Tuning a minibinder against a cupin protein

The target is a cupin domain-containing protein from Mycobacteriales, and the sequence here may be just one domain of it. Its binding site combines largely hydrophobic strands with loops that offer charged side chains and backbone hydrogen bonds.

Target sequence: MANPSNESWTLLTGLANSYPGDAEAISHHPYRIPRTDDQRAVPNLKVIERLDGATVVRLAFRPGDSMADHTAPSPILIFGQVGEIAVTISNDDGETSTVSLEPGTALHIAARKVHSLSADNPATATLVILQAD

Starting design, a 69-residue minibinder: SIDDLSPEEKEKLFDELAEALEKNPSLFSEDFVKLFRETRSLFKKSGGKSFEAQYFLGVIRAQIKAALQ

Predicted structure:
Amino acid sequence: MANPSNESWTLLTGLANSYPGDAEAISHHPYRIPRTDDQRAVPNLKVIERLDGATVVRLAFRPGDSMADHTAPSPILIFGQVGEIAVTISNDDGETSTVSLEPGTALHIAARKVHSLSADNPATATLVILQAD
Amino acid sequence: SIDDLSPEEKEKLFDELAEALEKNPSLFSEDFVKLFRETRSLFKKSGGKSFEAQYFLGVIRAQIKAALQ
């Protein structure tokens, strides 16, 4: 289902949706782990929209899912929605800090900083990849 | 690190990742494979300059490596 849009605006919907097959576990028992035929070893990443200046991605974690250490060439924003996601950020010297991304919070990560994400319980977040011209 | 790779080296990396996805279809969702294909297409169209494509290349490599261990 496409997001409502026109030349001036796009309404982004479904940002808090889990991966298909995970939604019932989150809504009834957020600590239950659903079994699915899609045996992904990593969280679900779904591009919601590519907009002027930004790409919007939904992240959906099953308990124990993680995104291993990686960087971005640009700054990113990550908005917490359902559940909690632990985000670990490393500086250039290898020192790390861990932030809990909770519903109603957002994390800005500067360009080229190494980061990883993990969730002990079902969780979703919205990732916004900022684009340079 | 990926940030140090040339565009040509990143294209070789895309080849390696494509092979890993083809050999391990049960580990990765249709949405993840679609993300890979779109990322590679965007990388080529931008001459390796798209920030989105570079970000997702890093994410995809990290996720595939973690899933295969």

The binder's third helix makes most of the starting contacts. Every structure and binding outcome here is a computed prediction, not a measurement. Each mutant is built from and compared with the reference, meaning the best design so far.

1. What do D3N and F32I do to the starting design? Predicted binding is about the same, so neither is kept. In a binder loop, N3 preserves aspartate's hydrogen bond to target T71 and adds contact with target R112. On helix 2, I32 gives up phenylalanine's packing against target L45 and only grazes target V42. The gains and losses may offset each other.

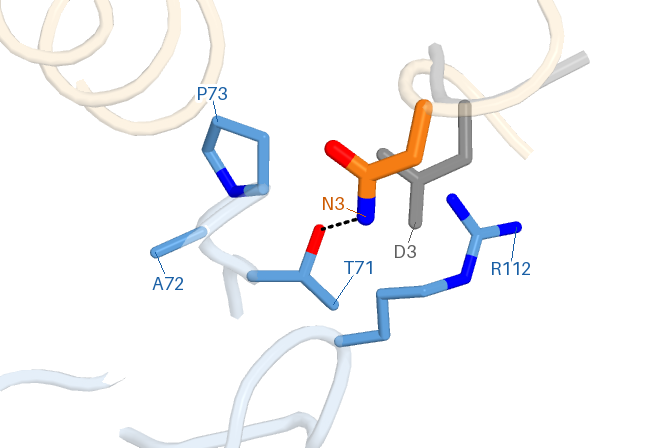
D3N near target T71 and R112, with the old side chain gray, the new one orange and target residues blue. Dashes in these pictures mark polar contacts in a single prediction; some don't hold up in repeat predictions, and the text doesn't count them.

2. How about K12R with A66R? Predicted binding is stronger, and this mutant becomes the reference. On helix 3, A66 hardly reaches the target, whereas arginine lies against target Q39 and R40 and hydrogen-bonds to target S66 and the backbones of R40 and S66. Binder Q63 loses its backbone bonds to the target along the way. Position 12, on helix 1, makes no lasting contact either way, so R66 is the likelier cause.

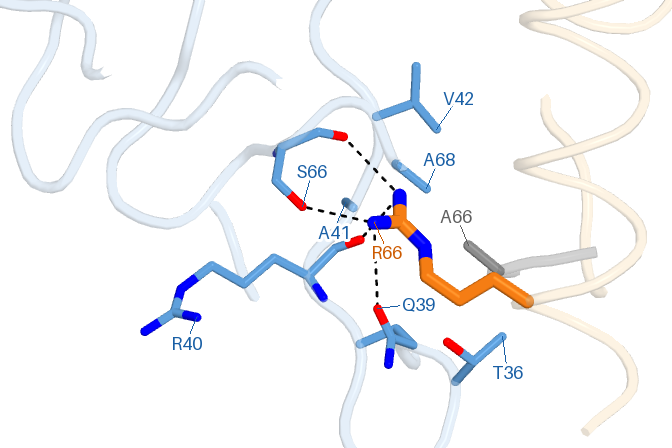
A66R beside target Q39, R40 and S66.

3. What happens with Q63Y and R66H? Predicted binding becomes much weaker. On helix 3, Y63 adds target A41 to the existing contact with V42, but H66 only brushes target R40 and loses arginine's hydrogen bonds. Histidine probably lacks the reach and the spread of donors needed to bridge this part of the site.

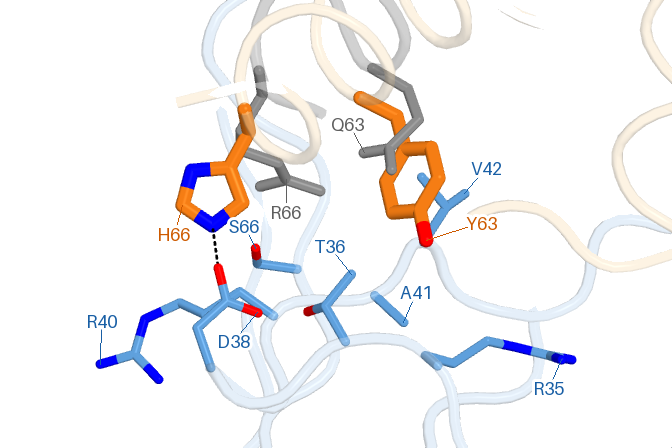
Q63Y and R66H among target R40, A41, V42 and S66.

4. Where do D3F and G58L lead? To much weaker predicted binding, with no reliable placement of the binder, so the new contacts are unknown. Phenylalanine cannot make D3's side-chain hydrogen bond to target T71, and leucine may crowd helix 3 near target H70, but both explanations are conjecture.

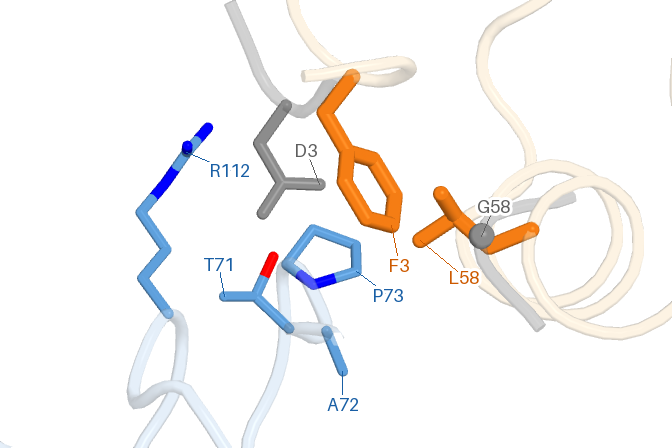
D3F and G58L, shown with target T71, A72, P73 and R112.

5. How do D31N and R66K compare with the reference? They give weaker predicted binding. Lysine keeps the positive charge and a hydrogen bond to target S66, but loses the backbone bonds and the packing against target Q39 and R40. Binder position 31, on helix 2, loses only a faint touch on target N44. This suggests that arginine's branched tip matters beyond its charge.

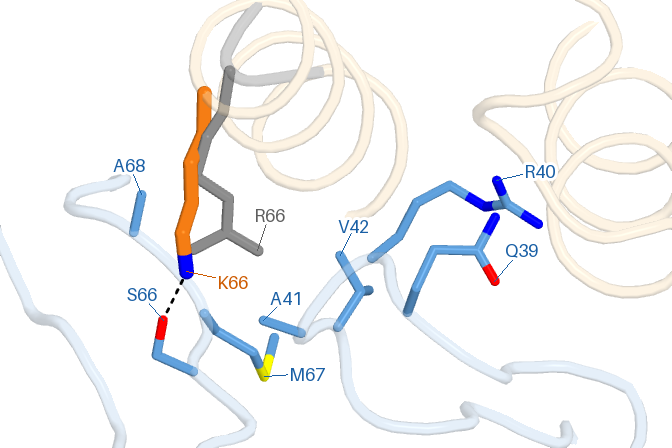
R66K next to target Q39, R40 and S66.

6. What is the effect of F51A with Y55T? Predicted binding is weaker. Both sit on helix 3, where Y55 hydrogen-bonds to target H70 and H115 and rests against a hydrophobic patch. Threonine retains only packing on target A72 and I129, apparently too short to reach the rest. A51 also loses the firm contact F51 has with target P73, S74, Q131 and A132, so this pair cannot separate the two effects.

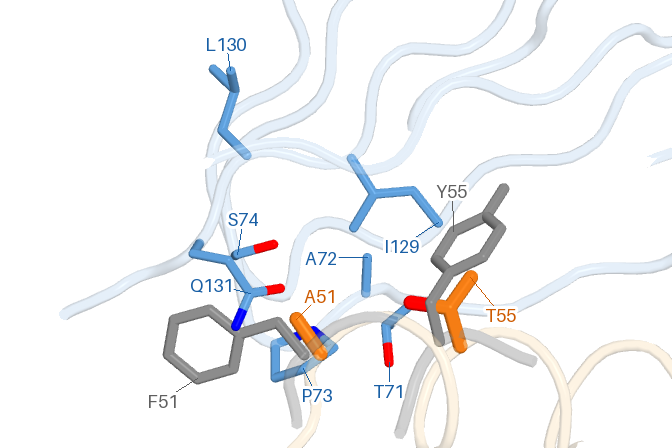
F51A and Y55T near target A72, P73, I129 and Q131.

7. What about F51H and Q54W? This mutant is predicted to bind more weakly. H51 keeps only target P73 from phenylalanine's contacts, and W54 leans on that same proline, as glutamine does, gaining no partner for its bulk. Elsewhere, polar contacts are traded, with binder R66 losing its bond to the target R40 backbone. No single cause stands out.

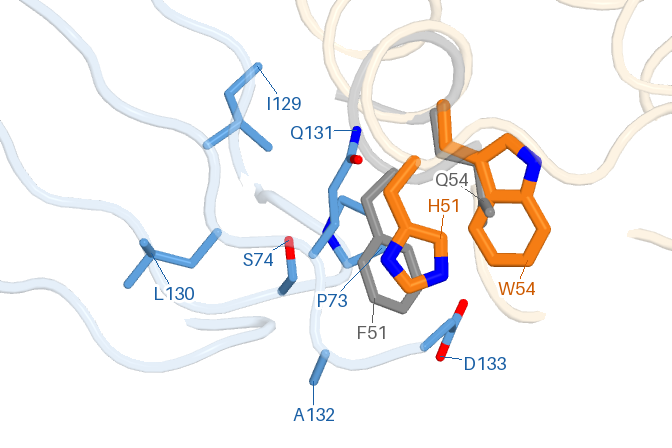
F51H and Q54W around target P73, S74 and Q131.

8. How do Q63I and R66Y fare? Predicted binding is far weaker. I63 meets target Y31 as well as V42, while Y66 rests against target Q39 without any of arginine's hydrogen bonds. Packing seems a poor replacement for polar contacts at this end of helix 3.

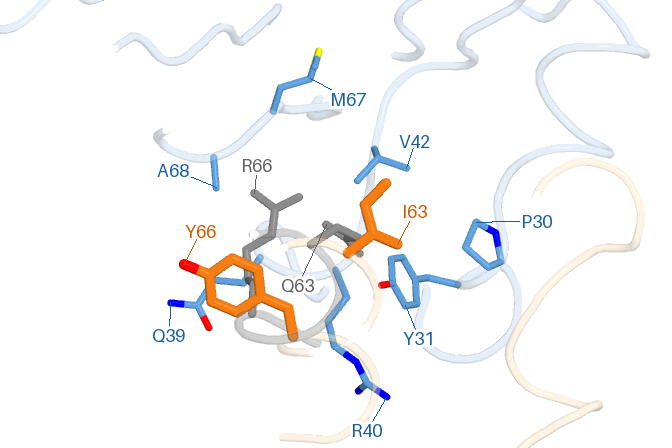
Q63I and R66Y with target Y31, Q39, R40 and V42.

9. What follows from F51L and Q69K? The result is weaker predicted binding. Leucine keeps most of phenylalanine's contacts, missing only target A132, and the binder's terminal K69 gains a backbone hydrogen bond to target R40 where glutamine has no stable contact. These modest changes do not readily explain the result.

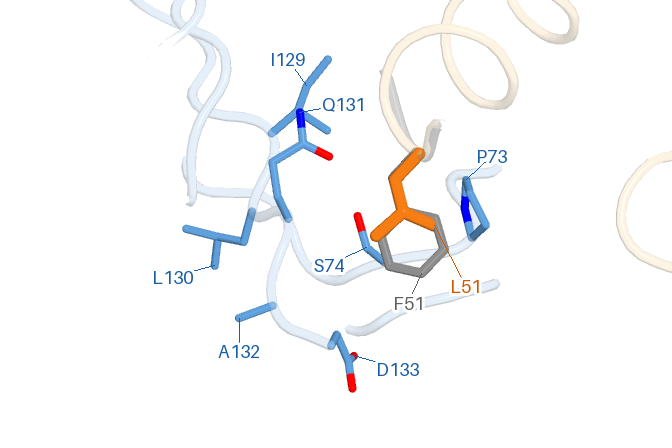
F51L beside target P73, S74, Q131 and A132.

10. What if S29D accompanies F51A? Predicted binding is stronger, and both substitutions enter the reference. A51 trades the ring's broad packing for contact with target Q131, including a backbone hydrogen bond. D29, in a binder loop, just reaches target R32, where serine has no steady partner, and binder D3 gains contacts with target T71 and A72. A small residue at 51 may let the backbone settle closer, though its share of the gain is not isolated. It also makes Y55T the likelier problem in mutant 6.

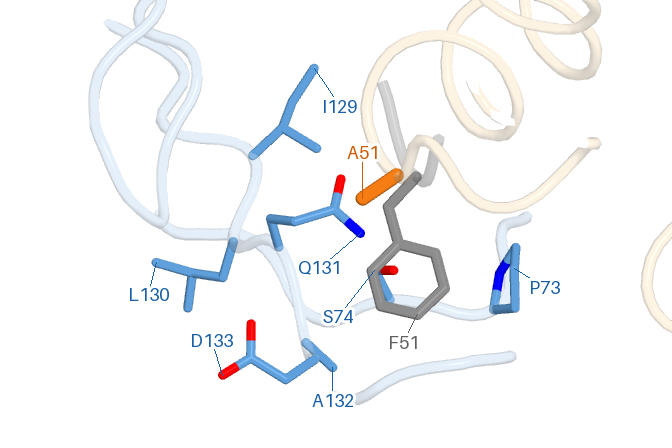
F51A near target P73, S74 and Q131.

11. How does the reference respond to A51L and E52Q? Its predicted binding gets weaker. Leucine regains packing on target P73 and S74 but loses the backbone bond to Q131. Next to it on helix 3, neutral Q52 gives up glutamate's salt bridge with target R50 and hydrogen bond to target T55. Either polar loss could outweigh the added packing.

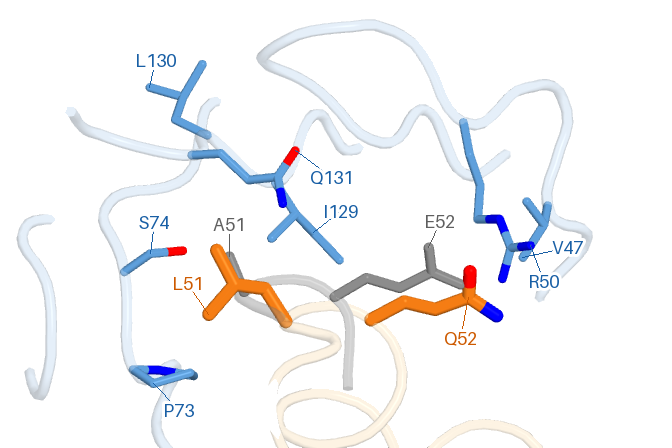
A51L and E52Q among target V47, R50, P73 and Q131.

12. What comes of E52V with G58H? Much weaker binding is predicted. V52 still touches target T55, but cannot hydrogen-bond to it or pair with target R50. H58 forms hydrogen bonds to target T71, which glycine scarcely touches, while binder D3 loses its own hold there. Histidine may simply displace an existing partner, leaving the lost salt bridge uncompensated.

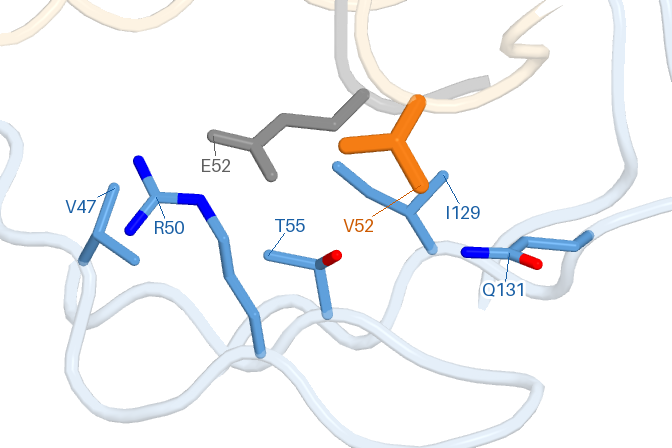
E52V beside target R50, T55 and I129.

13. And A62V with Q63S? Predicted binding is much weaker, and the binder shifts on the target. On helix 3, V62 still meets target A68 and S63 still meets target V42, but glutamine's bond to the target R40 backbone disappears. Serine is probably too short for it, and branched valine may push the helix out of place.

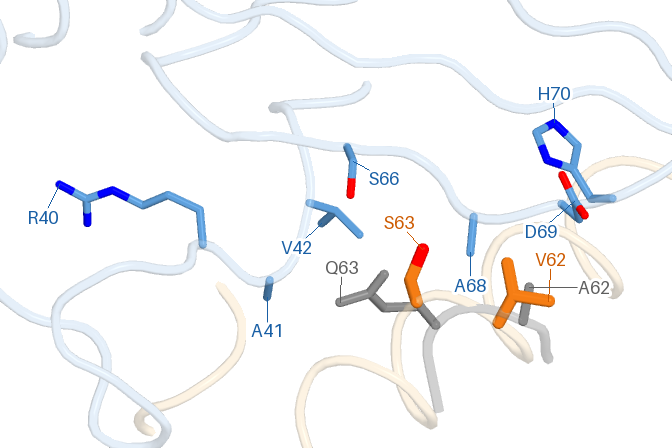
A62V and Q63S near target R40, V42 and A68.

14. What do D31E and L42Y bring? Stronger predicted binding, making this the new reference. Both lie on helix 2. E31 hydrogen-bonds to target N44, where the shorter aspartate has no stable contact, and Y42 lies against target R50, which leucine only skims. Extra reach plausibly helps at both positions, though neither is tested alone.

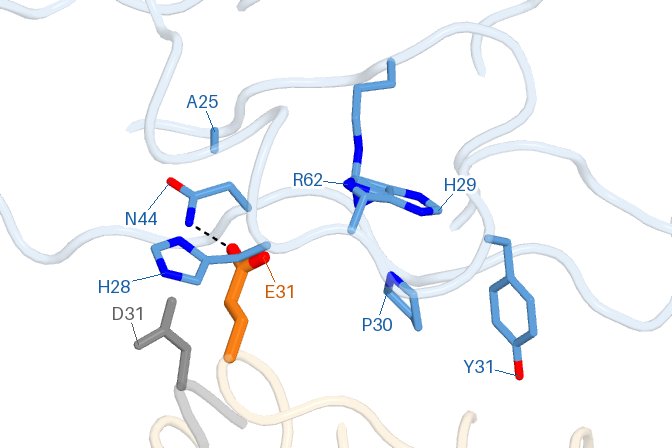
D31E with target H29, P30 and N44.

15. What changes with F56M and G58S? Predicted binding is essentially unchanged, and the reference stays. On helix 3, methionine keeps phenylalanine's contacts with target L45 and V57 but loses V47. S58 adds a hydrogen bond to the target T71 backbone, while binder Y55 loses its bond to target H115. These exchanges may roughly cancel.

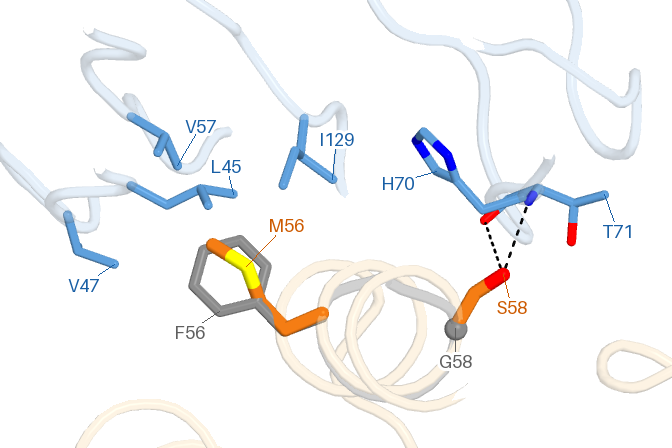
F56M and G58S among target L45, V47, V57 and T71.

16. How does Q54K with Y55T turn out? Predicted binding is weaker. K54 contacts target P73 just as glutamine does, but T55 keeps only target A72, losing tyrosine's bonds to target H70 and H115 and most of its hydrophobic packing. Binder D3 and D4 also lose polar contacts. As in mutant 6, the missing tyrosine is the likeliest cause.

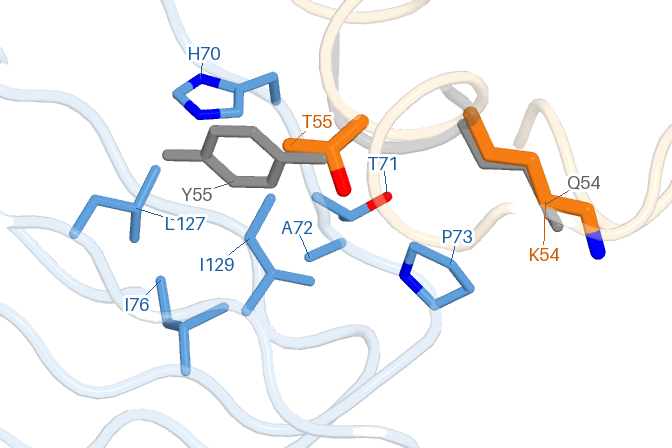
Q54K and Y55T near target H70, A72, P73 and I129.

The best design overall is mutant 14, carrying K12R, S29D, D31E, L42Y, F51A and A66R. Its predicted binding is much stronger than the starting design's, and its interface is modeled with confidence.

Final sequence: SIDDLSPEEKERLFDELAEALEKNPSLFDEEFVKLFRETRSYFKKSGGKSAEAQYFLGVIRAQIKRALQ

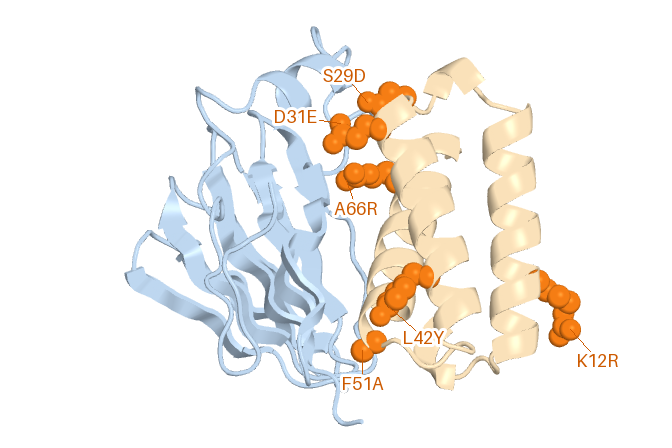
The final complex, with the target pale blue, the binder pale orange and side chains that differ from the start as orange spheres.

What does this target want from a binder? Since the substitutions come in pairs, individual preferences are inferences. The predictions favor an interface carried by helix 3, with Y55 combining hydrophobic packing and hydrogen bonds to target H70 and H115, supported by nonpolar binder residues at 56 and 59. At one end of the helix, they favor a small A51 and an acidic E52 facing target R50. At the other, they favor long hydrogen-bond donors, Q63 and R66, that reach the target's backbone. Around the edges, binder E31 and Y42 reach target N44 and R50, while binder D3 and D4 hold target T71 and R112.

The predictions argue against shrinking Y55 or Q63, neutralizing E52, or replacing R66, even with lysine. They also favor keeping binder positions 58 and 62 small, where added bulk may disturb how the helix sits.